# Fitting a nanobody to a helical patch of dihydrofolate reductase

How do you cover a surface that mixes greasy side chains with carboxylates? Nonpolar groups gain from leaving water, while buried charges need new partners. This site on dihydrofolate reductase from Thiohalorhabdus denitrificans posed both problems to a nanobody (VHH).

Target sequence: MQITMIMAASDNGVIGVDNRLPWALPDDLRFFARQTRGKMVLMGRRTYDSLGPTAERPNPLPGRILLVVTGRPGDFPLECEEVVPVGSVQEGLAMAEALGEEELMVAGGHSVFMEAWPFADRILLTRVHGQFEGDTFVPDPDPRKWREVSSEHHPVDPDHAYPFTTSTLERRT

Starting nanobody: EVQLVESGGGLVQAGESLRLSCAASGSVSNILVTGWYRQPPGKQREGVAAITNDDKPFYAESVKGRFAISKANAKNTVYLQMNSLRPEDTAVYYCKVRIEGGKYWGQGTQVTVSS

Folding the sequences together gives this model.
Amino acid sequence: MQITMIMAASDNGVIGVDNRLPWALPDDLRFFARQTRGKMVLMGRRTYDSLGPTAERPNPLPGRILLVVTGRPGDFPLECEEVVPVGSVQEGLAMAEALGEEELMVAGGHSVFMEAWPFADRILLTRVHGQFEGDTFVPDPDPRKWREVSSEHHPVDPDHAYPFTTSTLERRT
Amino acid sequence: EVQLVESGGGLVQAGESLRLSCAASGSVSNILVTGWYRQPPGKQREGVAAITNDDKPFYAESVKGRFAISKANAKNTVYLQMNSLRPEDTAVYYCKVRIEGGKYWGQGTQVTVSS
């Protein structure tokens, strides 16, 4: 099973502020949707809650199975066939392995990224160009451990106030 | 870094049991998850079971209630108890570990279930 982290971070490493993204990038959201479609997606409880799930729509990312890391999985209110609480990142990984998943997507937040980082094979990194104020950060991937295999630059346009670069990073073996 | 040796495969009749062993050696302190996969004849490799470092087991639907994964705490060994075996369980069974910075496979052990 390949473990892929998918994230957006500013030039200064910001991934969030007050459980929100400090930018709106519709093409990056479409990229996220394409990359995660048909896959299991591991995320923290706060990240799940930020997607606006409801009792009527517990899966805010249709066409994916969500693994939601929570300290009390037995008390998780919105469990369904497509939304599965797990007690840890390790449990999410073990479930995906047992089910024979070819690729597990890791969609954050901070604690889920940090716990998955030592075990991840690939990073799909969106670098949002600019300096942002935020309360949640990730480190820059170490180029001695991570090789950039592709990148694509996206300029400012009427729908995107910030330029951004999408990169694929692979763990050096 | 990590070597995996599977054992316990063989030929059995339907309804019988086997226990597979996966012994890990080398840099074993960083193992996060240990799993069992199988490759049936002419098919792609599929997941069977996995266990966390804190002994939480997970299973594929096809083997739930028949198979049990466990660990020997002091031996760096993971077991797959396979009960009520069916001809459809015929495969090469592989042990896999995920560690910091890598993943490792065993060479596999043949399980053949005759009707």
């Amino acid at each position: 099973m390949q473990i892929t982290m998918i994230m957006a971070a500013s030039d200064n490493g910001v991934i969030g502020v007050d459980n929100r993204l400090p930018w709106a990038l519709p093409d990056d959201l479409r990229f996220f949707a394409r990359q995660t479609r048909g896959k299991m997606v591991l995320m923290g409880r706060r990240t799940y809650d930020s997607l606006g799930p409801t009792a009527e729509r517990p899966n805010p990312l249709p066409g994916r199975i969500l693994l939601v890391v929570t300290g009390r999985p037995g008390d998780f209110p919105l469990e369904c066939e497509e939304v599965v609480p797990v007690g840890s990142v390790q449990e999410g990984l073990a479930m995906a392995e047992a089910l024979g998943e070819e690729e597990l997507m890791v969609a954050g937040g901070h604690s889920v990224f940090m716990e998955a980082w030592p075990f991840a094979d690939r990073i799909l990194l969106t670098r949002v160009h600019g300096q942002f104020e935020g309360d949640t950060f990730v480190p820059d991937p170490d180029p001695r451990k991570w090789r950039e295999v592709s990148s694509e630059h996206h300029p400012v346009d009427p729908d995107h106030a910030y330029p951004f670069t999408t990169s694929t990073l692979e763990r050096r073996t | 870094e990590v070597q995996l040796v599977e054992s316990g495969g063989g030929l059995v009749q339907a309804g019988e049991s086997l226990r597979l062993s996966c012994a890990a050696s080398g840099s074993v302190s960083n193992i996060l998850v240990t799993g069992w996969y199988r490759q049936p004849p002419g098919k792609q490799r599929e997941g069977v079971a996995a266990i966390t470092n804190d002994d939480k087991p997970f299973y594929a639907e096809s083997v739930k209630g028949r198979f049990a994964i466990s660990k020997a705490n002091a031996k760096n060994t993971v077991y797959l108890q396979m009960n009520s075996l069916r001809p459809e369980d015929t495969a090469v069974y592989y042990c896999k570990v995920r560690i910091e910075g890598g993943k490792y496979w065993g060479q596999g052990t043949q399980v053949t279930v005759s009707s």

All structures and outcomes here were model predictions, not experimental results. Numbering is sequential along each chain, not an antibody scheme, and "the parent" means the best design at the time.

The starting nanobody lay against the target helix spanning Gln90 to Leu99, with CDR3 reaching over to target Pro118, Phe119, Asp121 and the N-terminal strand.

## Val33 to Phe, Thr52 to Tyr, Asn53 to Gln, Lys96 to Asn

Against the parent, this mutant lost heavily on predicted affinity. It could not be placed reliably on the target. In the parent, Val33 had rested on target Ala94, Thr52 on Gln90 and Glu91, and Asn53 had grazed Gln90, while Lys96 formed a salt bridge with Glu97. Crowding by two new rings and loss of that charge pair were both plausible causes.

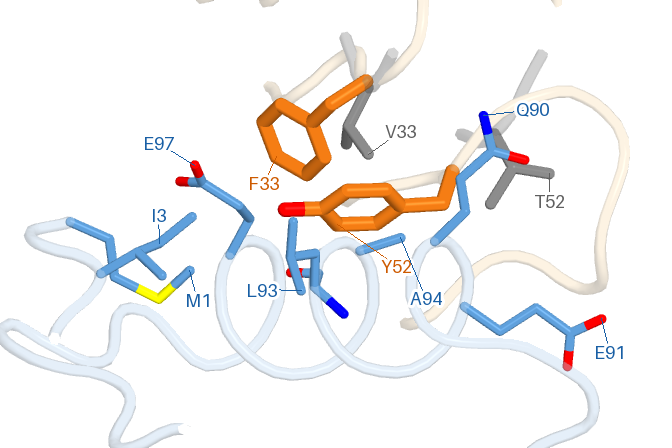
Binder Thr52 to Tyr and Val33 to Phe overlaid on the parent's pose, with old side chains gray, new ones orange, and target residues including Gln90, Glu91 and Ala94 blue. Here and below, any dashes link polar atoms that lie close in one sampled model; the discussion ignores those that don't recur across predictions.

## Leu32 to Ser, Ala50 to Tyr

Under these mutations, predicted affinity went down sharply. Binder Leu32 had covered target Gln90 and Phe119, and binder Ala50 had fitted against target Ala94 and Ala98. No trustworthy pose emerged, but serine offers less nonpolar surface, and a spot where alanines meet probably had little room for tyrosine.

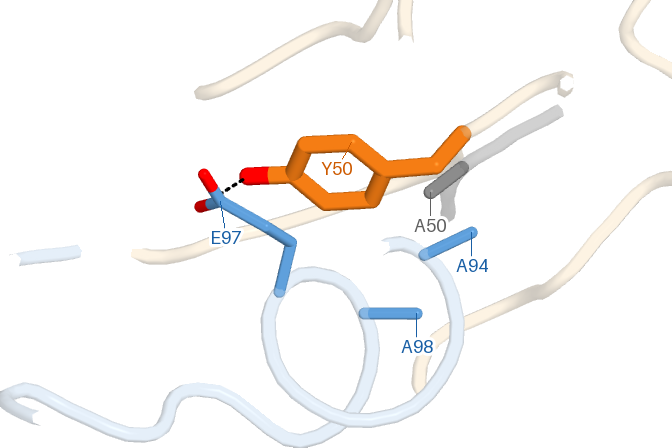
Binder Ala50 to Tyr beside target Ala94, Glu97 and Ala98.

## Val28 to Thr, Ile99 to Val

When this pair was introduced, modelled binding improved, and the mutant became the parent. Binder position 28 had no lasting target contact before or after, and Val99 only brushed target Pro118 and Phe119, as isoleucine had. Elsewhere, binder Val48 gained a backbone-to-backbone hydrogen bond with target Ala98. The nanobody may have settled differently, but the mutated residues' own contacts did not explain the gain.

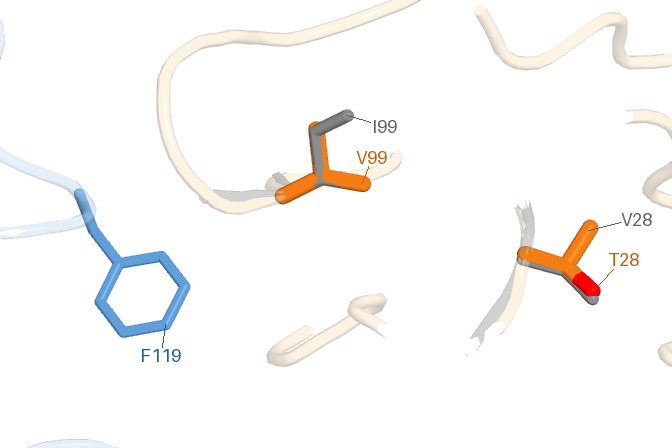
Binder Ile99 to Val and Val28 to Thr, shown with target Phe119.

## Asn30 to Asp, Arg98 to Ile, Val99 to Ser, Glu100 to Tyr

Built from that parent, this mutant was predicted to be the stronger binder, and all four mutations were carried forward.

Binder Arg98 had formed salt bridges with target Glu97 and Asp121, hydrogen-bonded to the backbones of Met1 and Phe119, and leaned on Ile3 and Phe119. Ile98 simply lay against Glu97 and Phe119. Binder Tyr100 kept the glutamate's contact with target Pro118 and added Phe119, while positions 30 and 99 stayed peripheral. Binder Gly101 lost its backbone bond to Pro118, and Lys103 switched its hydrogen bond from the backbone of Met1 to that of Phe119.

Exposed polar bonds compete with water, so exchanging them for nonpolar cover around proline and phenylalanine may have paid off, though no single mutation could be credited.

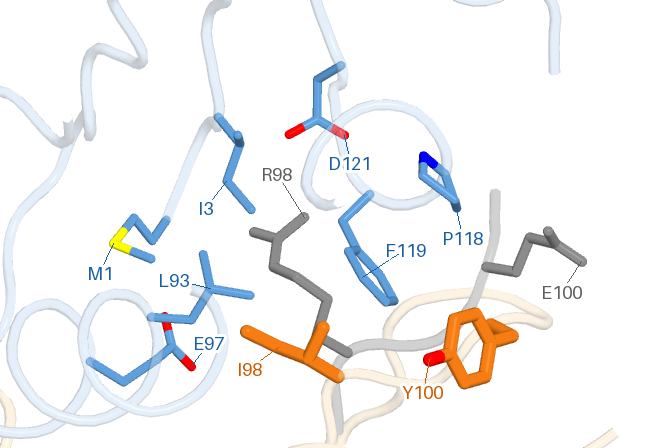
Binder Arg98 to Ile and Glu100 to Tyr near target Glu97, Pro118, Phe119 and Asp121.

## Phe58 to Lys

My read on this mutation, from the prediction, was a large loss in affinity. Binder Phe58 had spread across target Glu91, Ala94 and Met95, whereas the lysine mutant found no dependable placement. A positive charge near Glu91 might look attractive, but a flexible, hydrated chain apparently could not replace the broad nonpolar ring.

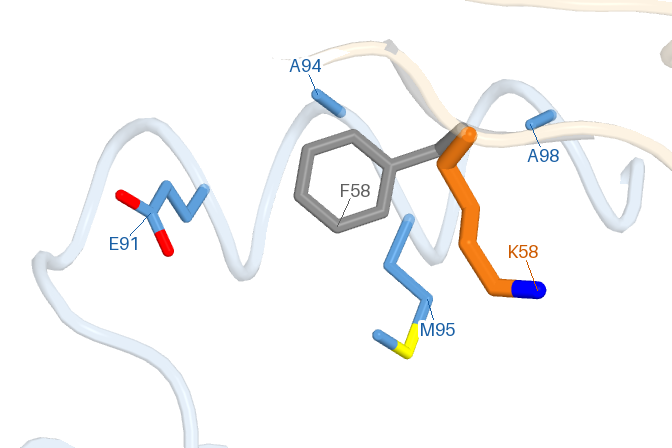
Binder Phe58 to Lys overlaid on the parent's pose, with target Glu91, Ala94 and Met95.

## Thr52 to Ile

Once this mutation was made, the nanobody was predicted to grip far more loosely than the parent. Binder Thr52 had touched both target Gln90 and Glu91. Isoleucine kept only Gln90, and neighbouring binder Asn53 lost a hydrogen bond it had by then formed with that glutamine. I inferred that this polar end of the helix suited a small hydroxyl-bearing residue better than a larger hydrocarbon.

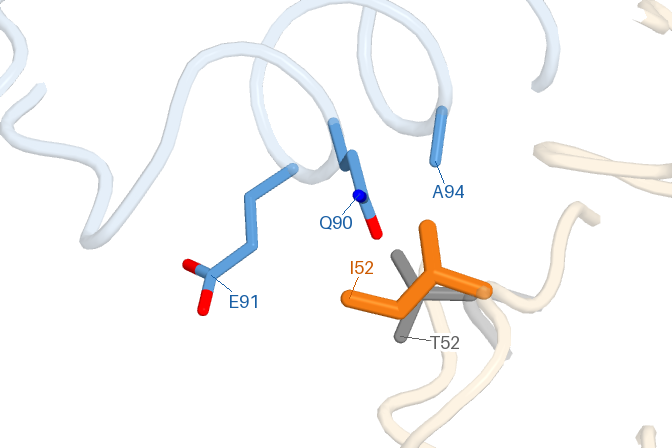
Binder Thr52 to Ile beside target Gln90, Glu91 and Ala94.

## Asp54 to Glu, Tyr100 to Arg

This mutant tied with the parent on predicted affinity and was not kept. Binder Asp54 had sat near the like charge of target Glu91, while Glu54 made no persistent contact. Binder Arg100 covered target Pro118 and Phe119 as tyrosine had, and the Asn53 bond to Gln90 disappeared. Position 100 may have needed reach more than aromaticity, although opposing effects could also have cancelled.

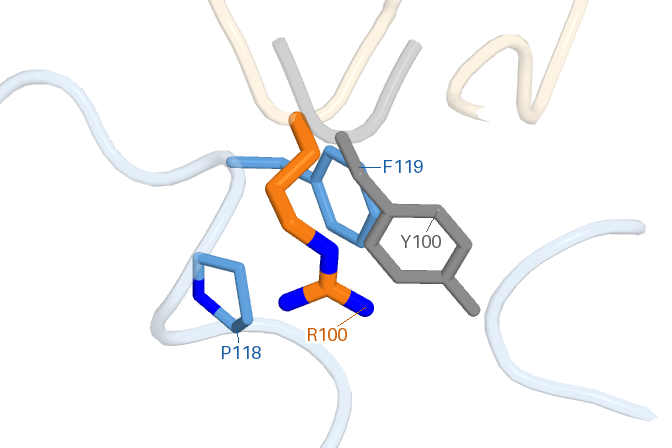
Binder Tyr100 to Arg with target Pro118 and Phe119.

## Phe58 to Tyr, Tyr59 to Lys, Ile98 to Lys, Ser99 to Arg

Under these four mutations, computed affinity fell steeply. No convincing complex was obtained. Binder Tyr59 and Ser99 had only skimmed the target, but Phe58 had covered the helix and Ile98 had lain against target Glu97 and Phe119. Making both packing positions more polar may have hurt, though the three added positive charges clouded the interpretation.

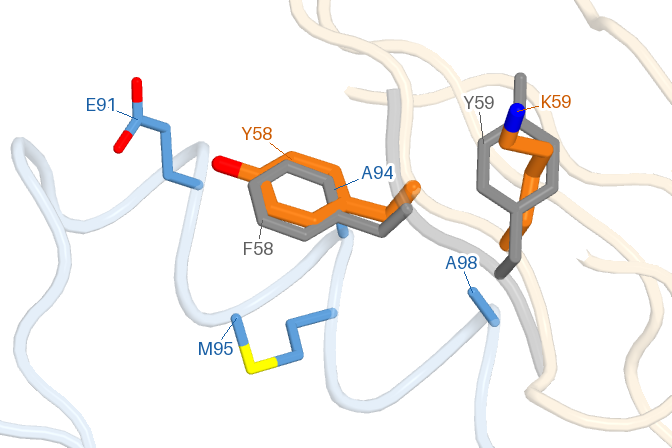
Binder Phe58 to Tyr and Tyr59 to Lys near target Glu91, Ala94, Met95 and Ala98.

## Lys56 to Arg, Phe58 to Tyr

With these mutations introduced, predicted binding weakened. Binder Arg56 preserved the lysine's packing and salt bridge with target Glu91. Tyr58 kept the phenylalanine's contacts and added a hydrogen bond to Glu91, and binder Lys103 regained its bond to the target's Met1 backbone.

The contacts alone did not explain the loss. Perhaps stripping water from the new hydroxyl cost more than its bond returned, but the arginine could not be ruled out.

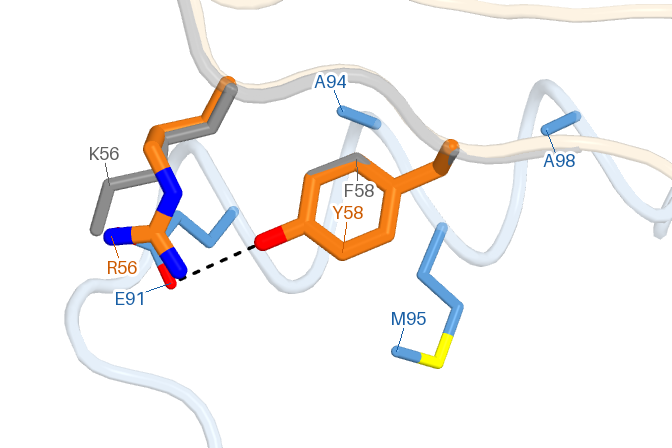
Binder Phe58 to Tyr and Lys56 to Arg beside target Glu91, Ala94 and Met95.

## Phe58 to His, Lys103 to Asn

Made from the same parent, this mutant was by far the weaker binder in the model. Its position on the target was unresolved. Histidine offered a smaller, more polar ring to target Ala94 and Met95, while asparagine could not reproduce the salt bridge from binder Lys103 to target Asp121. Either could have been costly.

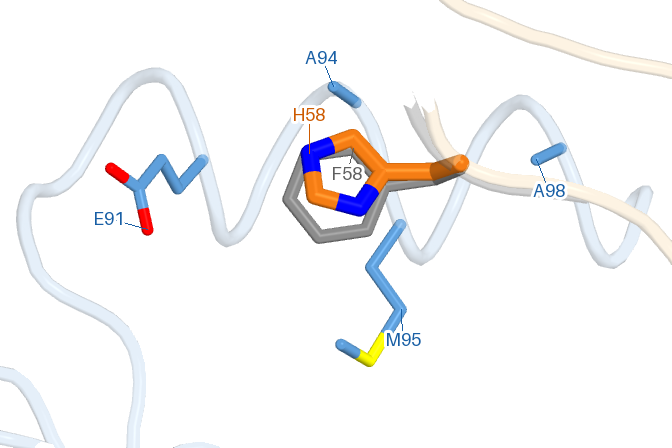
Binder Phe58 to His overlaid on the parent's pose, with target Glu91, Ala94 and Met95.

## Leu32 to Glu, Lys96 to Leu

I read this prediction as a major loss in affinity. With no credible pose, only the old contacts offered clues. Binder position 32 acquired a charge where leucine had met target Gln90 and Phe119, and position 96 lost the charge that had paired with target Glu97. Both seemed to work against the local chemistry.

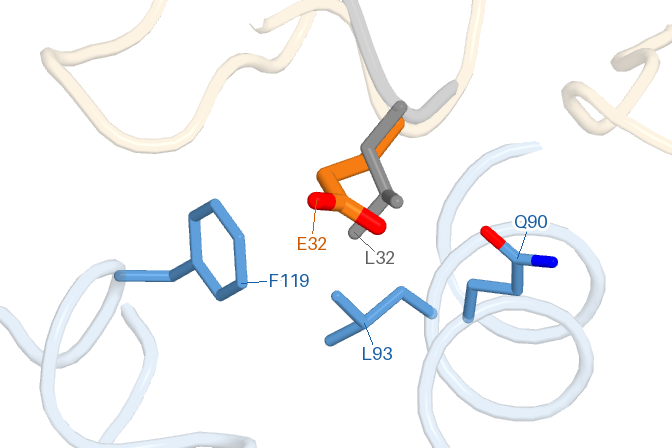
Binder Leu32 to Glu overlaid on the parent's pose, with target Gln90, Leu93 and Phe119.

## Leu32 to Val

After this mutation, the nanobody was expected to grip more tightly than the parent, which it replaced. Binder Val32 met target Gln90 and Phe119 just as leucine had, and binder Asn53 lost its hydrogen bond to Gln90, suggesting that bond was dispensable. The shorter, beta-branched side chain may have fitted with less strain, though the contacts gave no clear reason.

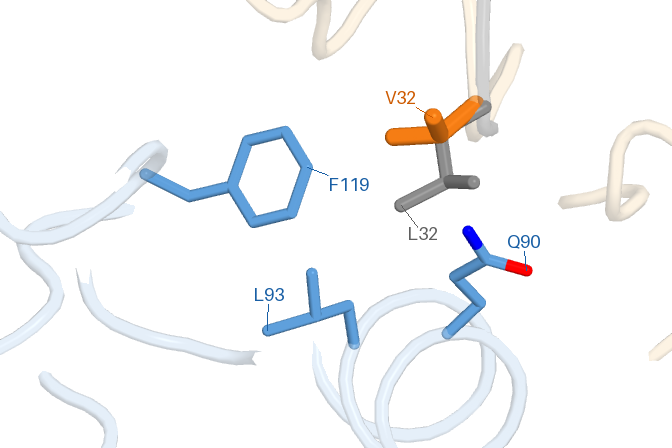
Binder Leu32 to Val beside target Gln90, Leu93 and Phe119.

## Ala50 to Leu, Lys96 to Met

Against the new parent, this mutant lost badly on predicted affinity. The model could not settle on a bound arrangement. Leucine probably crowded target Ala94 and Ala98, where binder Ala50 had sat, and methionine resembled lysine in shape but had no charge for target Glu97. The two effects could not be separated.

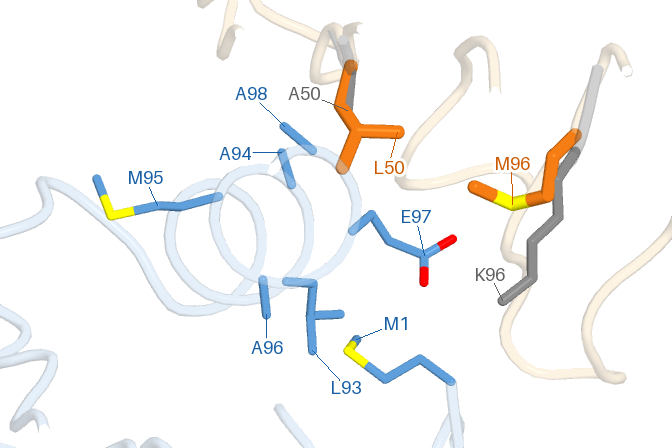
Binder Ala50 to Leu and Lys96 to Met overlaid on the parent's pose, with target Ala94, Glu97 and Ala98.

## Phe58 to Asp, Ile98 to Arg

Under this pair, modelled affinity dropped a long way. Binder Asp58 retained only target Met95, giving up Glu91 and Ala94. Binder Ile98 had by now been touching target Leu93, Glu97 and Phe119, and arginine exchanged that packing for its original salt bridges, backbone hydrogen bonds and Ile3 contact. Binder Val48 and Lys103 also lost their bonds to the target backbone. Restoring the polar network evidently did not offset losing the ring, and may have added to the damage.

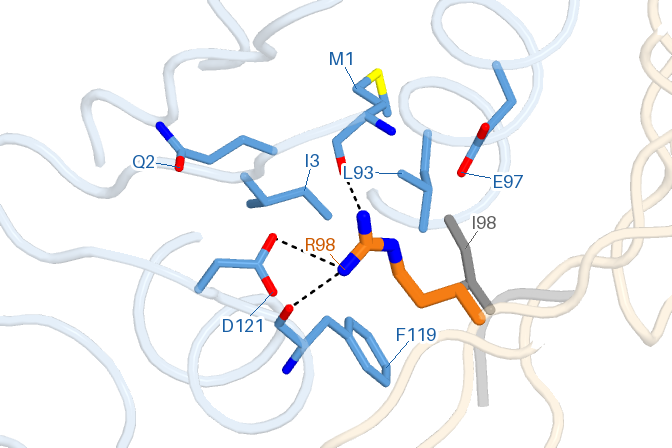
Binder Ile98 to Arg among target Met1, Ile3, Leu93, Glu97, Phe119 and Asp121.

## Val33 to Phe, Lys103 to Phe

When both phenylalanines were introduced, predicted binding weakened greatly. The resulting pose was too uncertain to interpret. A ring at binder position 33 may have been too bulky against target Ala94, and one at 103 could supply neither the salt bridge to target Asp121 nor the hydrogen bond to the Phe119 backbone.

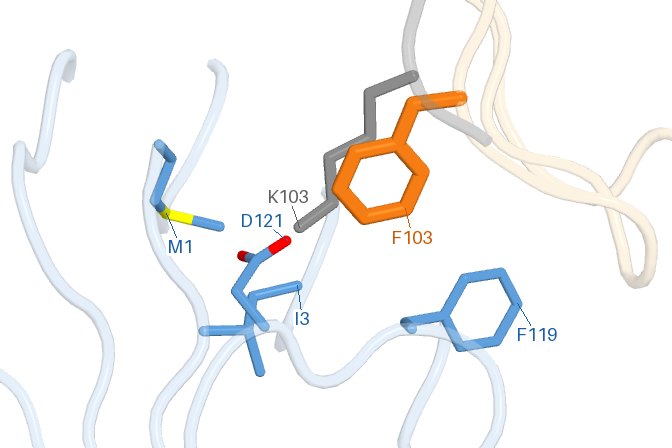
Binder Lys103 to Phe near target Met1, Ile3, Phe119 and Asp121.

## What the predictions favored

The best design was the Leu32 to Val mutant, which also carried Val28 to Thr, Asn30 to Asp, Arg98 to Ile, Ile99 to Ser (by way of Val) and Glu100 to Tyr. It was predicted to bind far better than the start, with a confidently modelled interface.

Final nanobody: EVQLVESGGGLVQAGESLRLSCAASGSTSDIVVTGWYRQPPGKQREGVAAITNDDKPFYAESVKGRFAISKANAKNTVYLQMNSLRPEDTAVYYCKVISYGGKYWGQGTQVTVSS

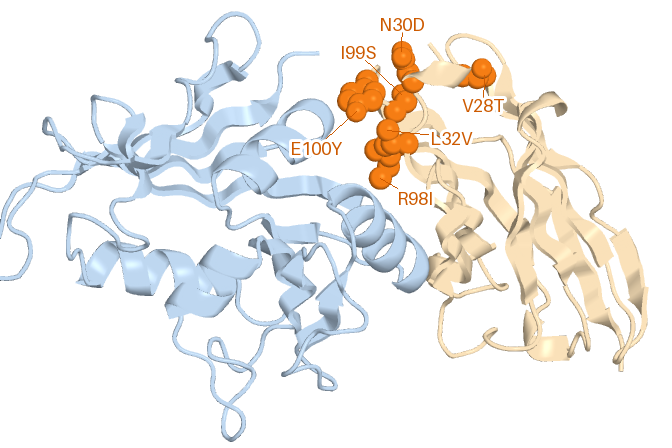
The whole final complex, with the target pale blue, the binder pale orange, and side chains that differ from the start as orange spheres.

Along the target helix, the predictions favored phenylalanine at binder position 58, threonine at 52 and a compact valine at 32, each supported by a single mutation. Small residues at 33 and 50, facing target Ala94 and Ala98, also seemed preferred, though that evidence came from combined mutations. Binder Tyr37 and Val48, never mutated, supplied hydrogen bonds to target Glu97 and Ala98.

Around target Pro118 and Phe119, the favored designs had isoleucine at binder position 98 and a large side chain at 100, with Lys96 and Lys103 pairing with target Glu97 and Asp121. Every mutant lacking either lysine fared far worse, although each carried other mutations too.

The predictions argued against bulk opposite the helix's alanines, polar replacements for binder Phe58, and giving up close nonpolar packing for extra hydrogen bonds or salt bridges.